User: The target is a bacterial Topoisomerase 6 subunit A/Spo11 TOPRIM domain-containing protein, possibly a single domain of it: MRGWCRLIQNDLKIPLYFFGDLDAYTIQNIYRTLKAGSAASLIRNSEFCAPEVRFLGVLPEDIKKYDLPDYPVREKDVQEGRALKKARDVLQNDPFFKDKKNKGLSNILNWLLKNKRRCEQQAYFSVAPDDPWMPEKIIIDKIKRKEFV

The starting design is a 65-residue minibinder: MKEEERERRREEMRRRFGNMRPVRDGDEIALVIHIDDGDDDPESILEKVREAIEEAKRIRKALNQ

Here is the predicted structure of the unmutated complex.
């Protein structure tokens, strides 16, 4: 039934938070699709758009705050290389990234374009190598302190 | 970080978070959704949103009981 996921989305009273890798592919393709849908799924856009979702990490500010191991984009990172090549045009021309309510995501994509670095979600383990619960503690703390975009 | 260690930590991340998990802060409940390697096409992303909405509905129903 094409309309029912749309109605479920409007009734949601439980906040949704997402987390994943810090890279341009994730911002441009995955997070954009989560908030605004995808052109490739036009029939389903109204059913799955979740404009109220938030993104916990990894964020650029996490790298300095937690001294995370980030690394430069490598030649073998083909998907990210393609994403970075498109990022300038996307920031300039895509209405989603020009919309002020998505400024947090636009700022991240611009940071990625300028710095050309990646930070993977498992980097949170480096904060306290002897505490296997540290990534969970960080995620929960980010929700409490509203450290999301 | 060696590739084997990076992959081991990525696997641990999957084990601890799965696709999604509820998080409680006082009287508030939220749902944290993990974006991983298999979530790179529109259908996979949209299915993950559908699953999250269904889980949120189950949580809300349980809280109202």
């Amino acid at each position: 039934m094409r309309g029912w996921c749309r109605l479920i989305q409007n009734d949601l009273k439980i906040p949704l938070y997402f987390f994943g890798d810090l890279d341009a592919y994730t911002i441009q393709n995955i997070y954009r699709t989560l908030k605004a849908g995808s052109a490739a799924s036009l029939i389903r856009n109204s059913e799955f758009c979740a404009p109220e979702v938030r993104f916990l990490g990894v964020l650029p500010e996490d790298i300095k705050k937690y001294d995370l191991p980030d690394y430069p984009v490598r030649e073998k990172d083909v998907q990210e290389g393609r994403a970075l090549k498109k990022a300038r045009d996307v920031l300039q021309n895509d209405p989603f990234f020009k919309d002020k309510k998505n400024k947090g995501l636009s700022n991240i994509l611009n940071w990625l374009l300028k710095n050309k670095r990646r930070c993977e979600q498992q980097a949170y383990f480096s904060v306290a190598p002897d505490d296997p619960w540290m990534p969970e503690k960080i995620i929960i703390d980010k929700i409490k302190r509203k450290e999301f975009v | 970080m060696k590739e084997e260690e990076r992959e081991r930590r990525r696997e641990e991340m999957r084990r601890r978070f799965g696709n999604m998990r509820p998080v409680r802060d006082g009287d508030e409940i939220a749902l944290v959704i993990h974006i991983d390697d298999g979530d790179d096409d529109p259908e996979s992303i949209l299915e993950k949103v559908r699953e999250a909405i269904e889980e949120a509905k189950r949580i809300r129903k349980a809280l109202n009981q």

Where does it sit?

Expert: All structures and outcomes here are computed, not measured, and real binding may differ. The binder's second strand pairs with a target strand through the backbones of Leu31, Ile33 and Ile35. Its first helix covers target Phe19, Gln121, Gln122 and Phe125, while its second lies against target Ile14, Ile30, Leu34 and Phe48. Residues belong to the binder unless I assign them to the target.

User: Up, down or flat: how do Ala30→Ser and Arg60→Gln affect binding?

Expert: Up, by prediction, making this candidate the current lead. Ser30 keeps touching target Tyr17 but leaves target Pro15. Gln60, like the arginine, rests against target Lys13, and adds hydrogen bonds to the target backbone at Asp11 and Lys13. Removing a positive charge beside lysine may help, though neither mutation is isolated.

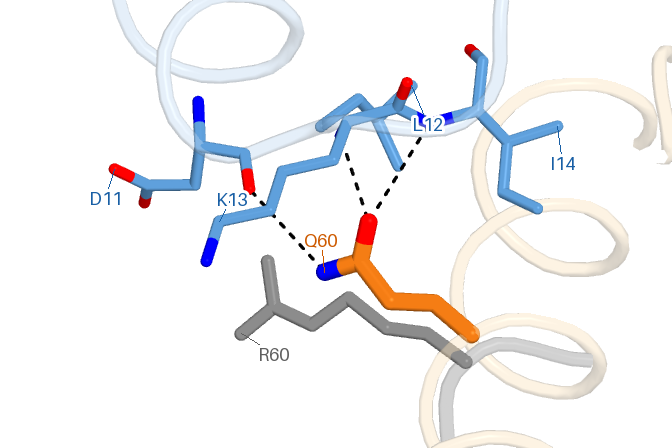
Arg60→Gln beside target Asp11 and Lys13, with the old side chain gray, the new one orange and target residues blue. Each close-up shows one of several predicted models, with close polar atoms joined by dashes; some don't hold up in repeat predictions, and the text doesn't count them.

User: Which way do Arg9→Tyr and Ile45→Val shift affinity?

Expert: Sharply downward, as modelled, so the lead stays. Both positions keep their partners, but neighboring Arg10 loses its salt bridge to target Asp21 and hydrogen bond to target Gln122. The ring may disturb the first helix, or valine may underfill the patch at target Ile30 and Leu34.

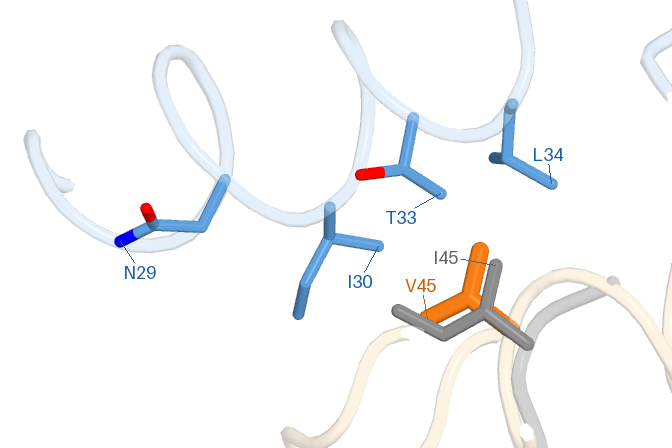
Ile45→Val beside target Ile30, Thr33 and Leu34.

User: Do Phe17→Met and His34→Glu make a better or worse binder?

Expert: A much worse one is predicted. Phe17, on the first helix, nestles against target Phe19 and Ile139, whereas methionine finds no stable contact. On the strand, Glu34 preserves the hydrogen bond to target Gln121 but also leaves target Phe19, which probably prefers rings to a nearby charge.

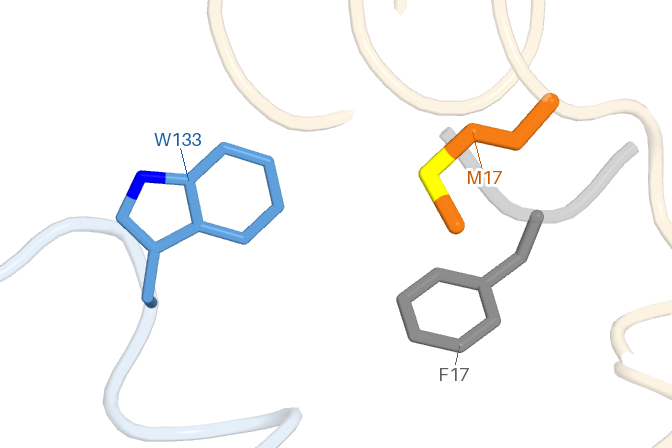
Phe17→Met near target Trp133, with the old binder overlaid on the new pose.

User: Would one expect Glu12→Leu with Glu43→Arg to bind less well than the current lead?

Expert: No, comparable binding is expected, and neither is kept. Leu12 touches target Phe125 as glutamate does, with no evident reward for being hydrophobic. Position 43 goes from grazing target Ile43 to having no consistent partner.

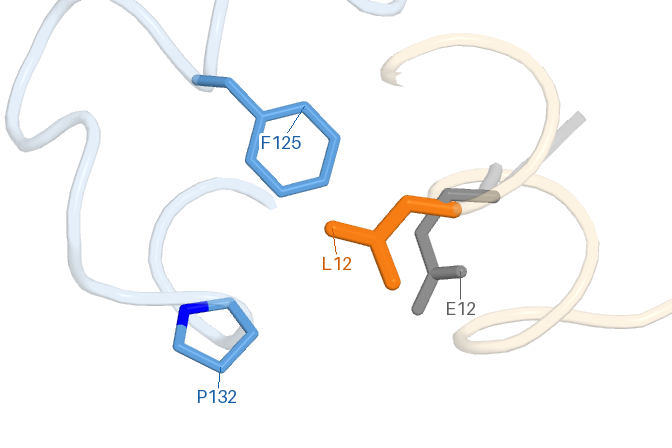
Glu12→Leu beside target Phe125 and Pro132.

User: True or false: Glu43→Met with Gln60→Glu outperforms the lead.

Expert: False; they tie in the prediction, so the lead stands. Met43 finds no lasting contact. Glu60 still hydrogen-bonds to the target backbone, now at Lys13 and Ile14, suggesting this loop accepts either an amide or an acid.

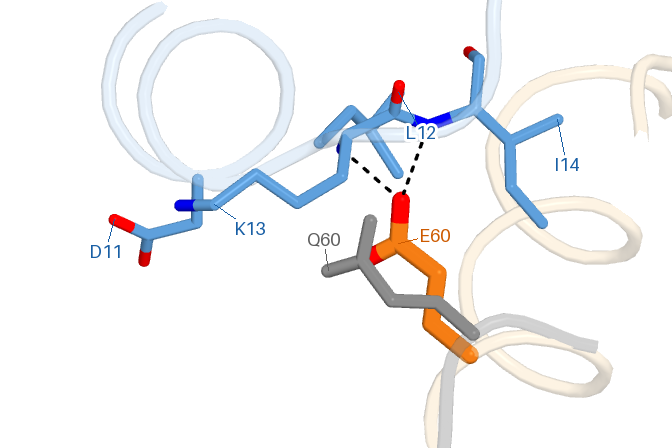
Gln60→Glu beside target Leu12, Lys13 and Ile14.

User: Up, down or flat for Arg9→His with Arg10→Leu?

Expert: Far down, as computed. Both first-helix positions disengage: Arg9's packing against target Gln122 and Phe125 disappears, as do Arg10's bonds to target Asp21 and Gln122. A leucine side chain can supply neither a salt bridge nor a hydrogen bond.

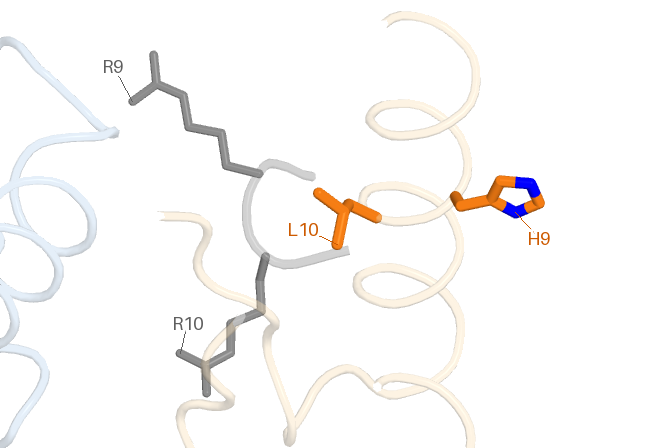
Arg9→His and Arg10→Leu, with the old binder overlaid on the new pose and no target residue near enough to draw.

User: Predict the direction for Phe17→Tyr with Ile45→Arg.

Expert: Downward; predicted affinity drops steeply. Tyr17 gains a hydrogen bond to the backbone of target Glu136 but loses target Phe19. Arg45 keeps target Ile30 while trading target Thr33 and Leu34 for Asn29. Both put polar groups on largely hydrophobic surfaces, a plausible cost.

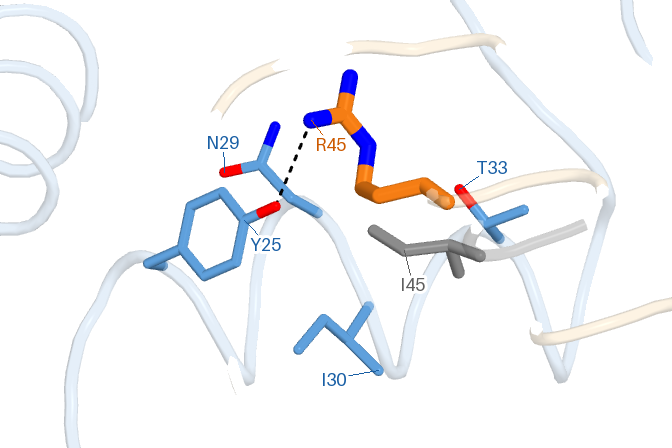
Ile45→Arg near target Asn29, Ile30 and Thr33, with the old binder overlaid on the new pose.

User: Is the binder better or worse with Leu31→Ala and Ile33→Leu?

Expert: Much worse, by prediction. Ala31 loses packing against target Leu16 and a backbone bond to target Pro15. Leu33 still meets target Phe18, but its backbone bonds to target Tyr17 and Phe19 vanish. Beta-branched isoleucine favors strands, so replacing it may loosen the pairing.

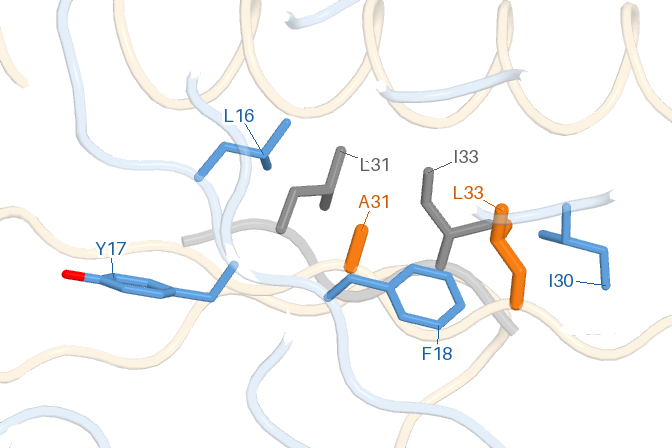
Leu31→Ala and Ile33→Leu near target Leu16, Tyr17 and Phe18, with the old binder overlaid on the new pose.

User: Should Arg9→Leu with Glu47→Arg bind less well than the lead?

Expert: No, better binding is expected, and this candidate becomes the current lead. Leu9 keeps arginine's partners, target Gln122 and Phe125, and a helix-friendly hydrophobic residue plausibly suits that aromatic surface. Position 47 has no regular target contact before or after, though it could contribute indirectly.

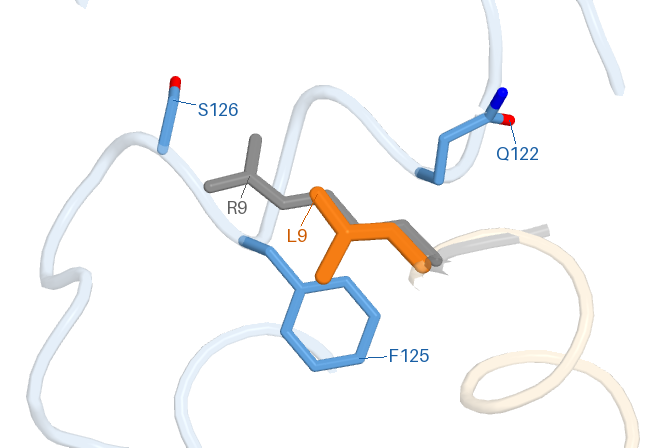
Arg9→Leu beside target Gln122, Phe125 and Ser126.

User: True or false: Ser30→Tyr with Arg50→Tyr beats this lead.

Expert: False; it is predicted to fall far short. In the lead, Ser30 touches target Tyr17 and Arg50 lies against target Phe48. The candidate cannot be placed reliably, so crowding by the new rings is only a guess.

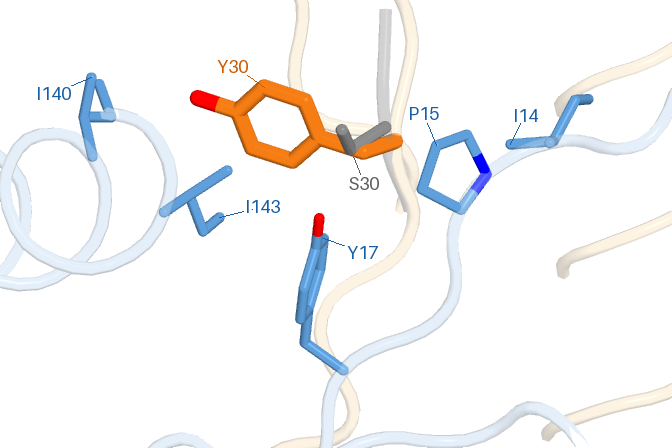
Ser30→Tyr with target Pro15, Tyr17 and Ile143.

User: Does binding go up, down or stay flat with Leu9→Ile and Ile29→Met?

Expert: Far down in the model. Ile9 retains target Gln122 and Phe125, and position 29 still only brushes target Ile14 and Pro15, so local contacts don't explain it. Arg10 and Met13 lose some packing, perhaps because isoleucine suits the helix less well.

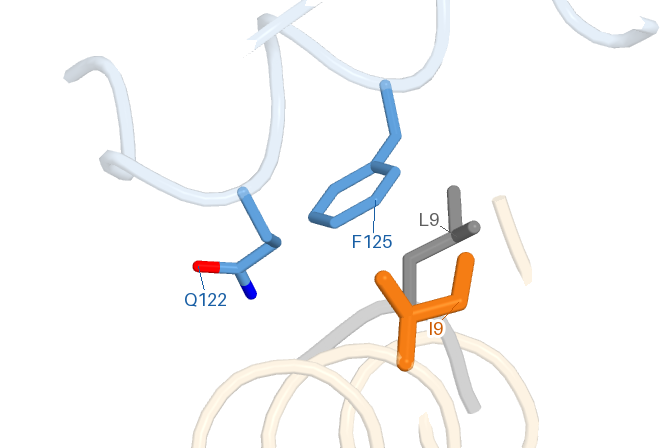
Leu9→Ile beside target Gln122 and Phe125.

User: Which way does affinity move with Ser30→Ala and Lys57→Met?

Expert: Neither way, by prediction, so the lead is unchanged. Ala30 regains target Pro15, and Met57 keeps target Leu12 while adding target Asp11. The tie hints that Gln60 matters more than Ser30 in their shared gain, although Met57 could mask a difference.

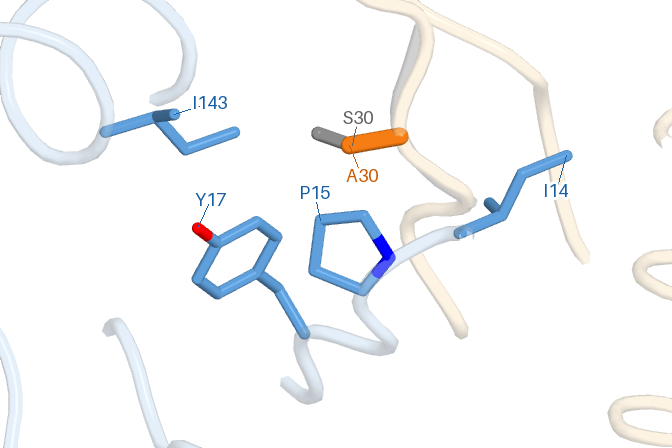
Ser30→Ala beside target Pro15 and Tyr17.

User: Do Pro42→Thr and Ile53→Leu give a better or worse binder?

Expert: Neither; modelled binding is comparable, and they aren't carried forward. Position 42 exchanges target Ser38 for a glancing contact with target Thr33. Leu53 keeps target Phe48 and swaps target Leu12 for Leu16 and Ala50, suggesting some freedom in how the second helix packs.

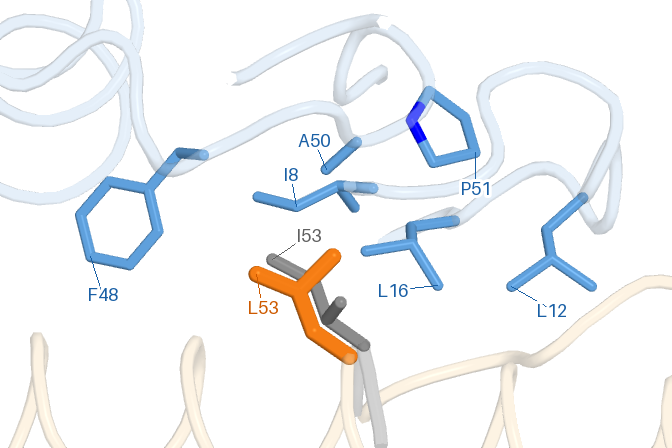
Ile53→Leu among target Leu12, Leu16, Phe48 and Ala50.

User: Would one anticipate weaker binding from Arg6→Tyr with Leu9→Arg?

Expert: Yes, weaker binding is predicted. Tyr6 touches target Gln122 and removes a like charge near target Arg74, but gives up target Tyr71 and the salt bridge to target Glu120. Arg9 keeps leucine's partners. The lost bridge, the reversion or both could be responsible.

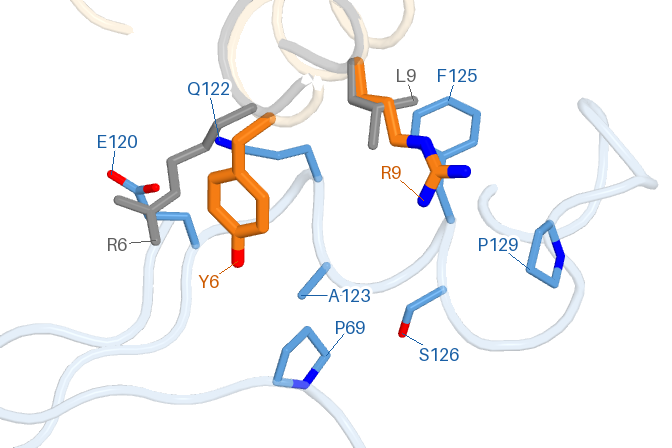
Arg6→Tyr and Leu9→Arg near target Glu120, Gln122 and Phe125.

User: True or false: Leu31→Ala with Arg50→Glu outperforms the current lead.

Expert: False; computed binding is much weaker. Ala31 keeps its backbone bonds here but again loses target Leu16, while Glu50 lets go of target Phe48. Both Ala31 candidates fare poorly, suggesting leucine's bulk matters, though each carries another mutation.

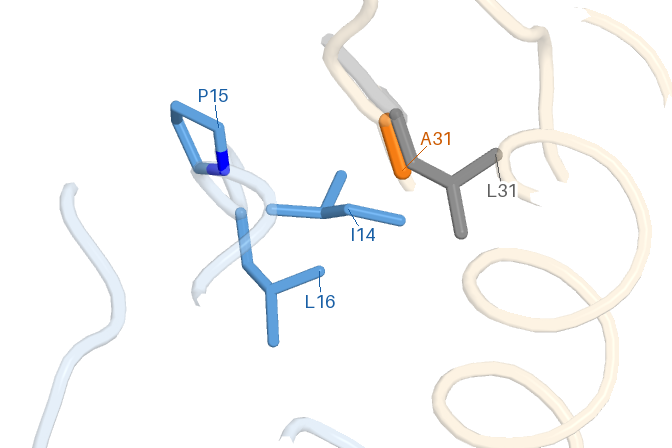
Leu31→Ala beside target Ile14, Pro15 and Leu16.

User: Up, down or flat for Arg6→Tyr with Arg50→Trp?

Expert: Steeply down, by prediction. Tyr6 has no steady partner, and Trp50 moves from target Phe48 to target Ile8. The binder shifts, breaking Leu9's packing and Arg10's bridge to target Asp21. Tryptophan may be too bulky for the original arrangement.

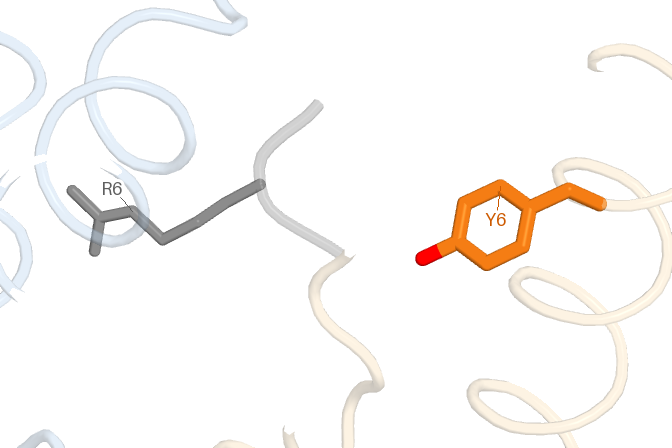
Arg6→Tyr, with the old binder overlaid on the new pose and no target residue within drawing range.

User: In which direction do Arg10→Tyr and His34→Phe push affinity?

Expert: Downward, with a large predicted drop. Tyr10 loses arginine's contacts, and the binder sits differently. Phe34 retains target Phe19 and reaches target Ile139, but cannot hydrogen-bond to target Gln121. These polar links probably help orient the binder.

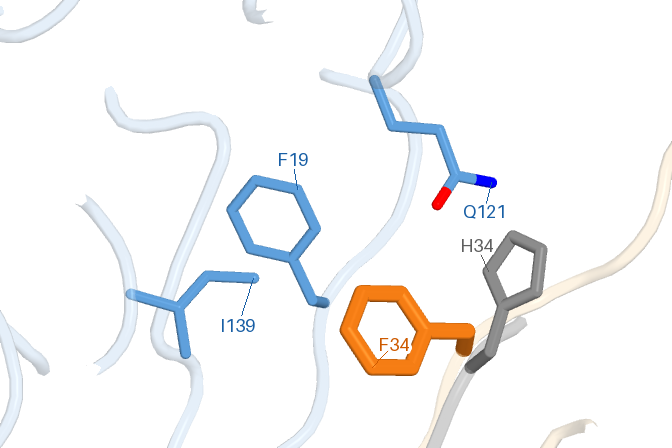
His34→Phe among target Phe19, Gln121 and Ile139.

User: Better or worse with Met13→Val and Pro42→Leu?

Expert: Far worse in the prediction, with no dependable placement from which to read contacts. In the lead, Met13 reaches among target Phe19, Phe125 and Pro135, and Pro42 meets target Ser38. Valine may be too short for that pocket, and replacing proline may alter the second helix's start.

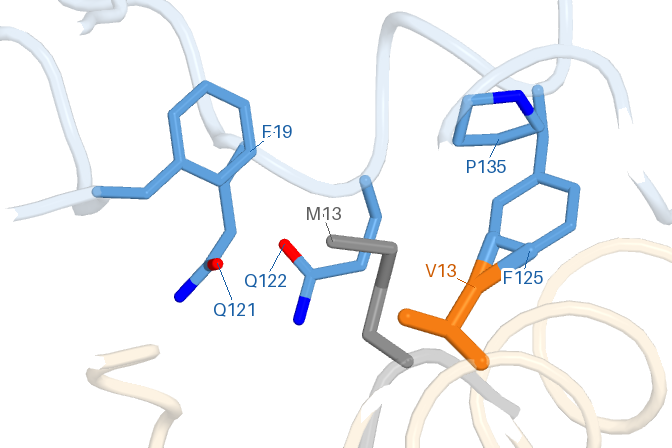
Met13→Val with target Phe19, Phe125 and Pro135.

User: Would Met1→Ala with Arg16→Lys be expected to bind less well?

Expert: Yes, much weaker binding is expected. Position 1 loses only a faint touch on target Pro69. Lys16 still meets target Phe125 and Pro132, but lacks arginine's hydrogen bond to that proline's backbone and its salt bridge to target Glu136. Charge alone seems insufficient; arginine's branched tip may be needed to span both.

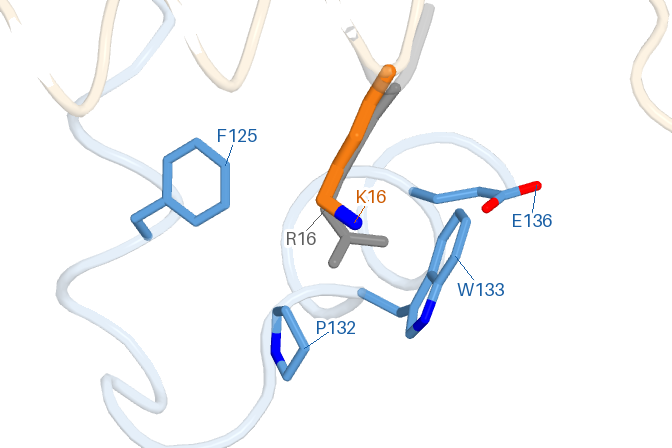
Arg16→Lys near target Phe125, Pro132 and Glu136.

User: Which design comes out best overall?

Expert: The candidate carrying Arg9→Leu, Ala30→Ser, Glu47→Arg and Arg60→Gln, which has a confidently modelled interface and is predicted to bind better than the start: MKEEERERLREEMRRRFGNMRPVRDGDEISLVIHIDDGDDDPESILRKVREAIEEAKRIQKALNQ

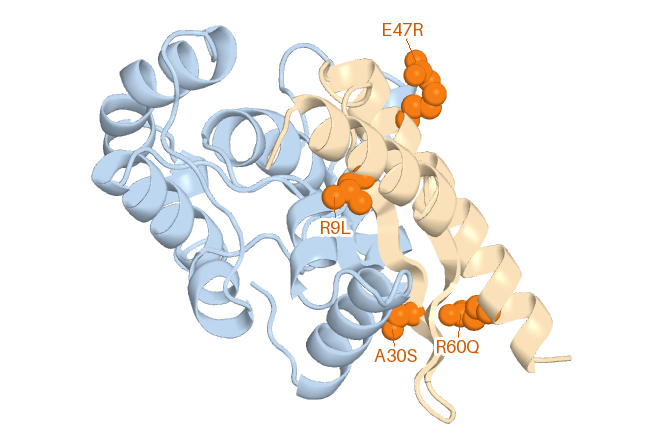
The final complex, with the target pale blue, the binder pale orange and side chains that differ from the start as orange spheres.

User: What does this target want from a binder?

Expert: The predictions favor a paired hydrophobic strand, with Leu31, Val32, Ile33 and Ile35 along target Pro15 to Phe19, and His34 hydrogen-bonding to target Gln121. On the first helix, they favor nonpolar Leu9, Met13 and Phe17 over the surface around target Phe125 and Phe19, flanked by Arg6, Arg10 and Arg16 bridging to target Glu120, Asp21 and Glu136 respectively. On the second, they favor isoleucine at 45, arginine at 50, isoleucine or leucine at 53, and glutamine or glutamate at 60 to bond with the target backbone.

Positions 12, 43 and 57 look tolerant. Because mutations come in pairs, individual preferences remain inferences, but the predictions argue against shrinking the hydrophobic residues at 13, 31 and 45, adding polarity at 17 or 45, placing large rings at 30 or 50, and replacing the bridging arginines.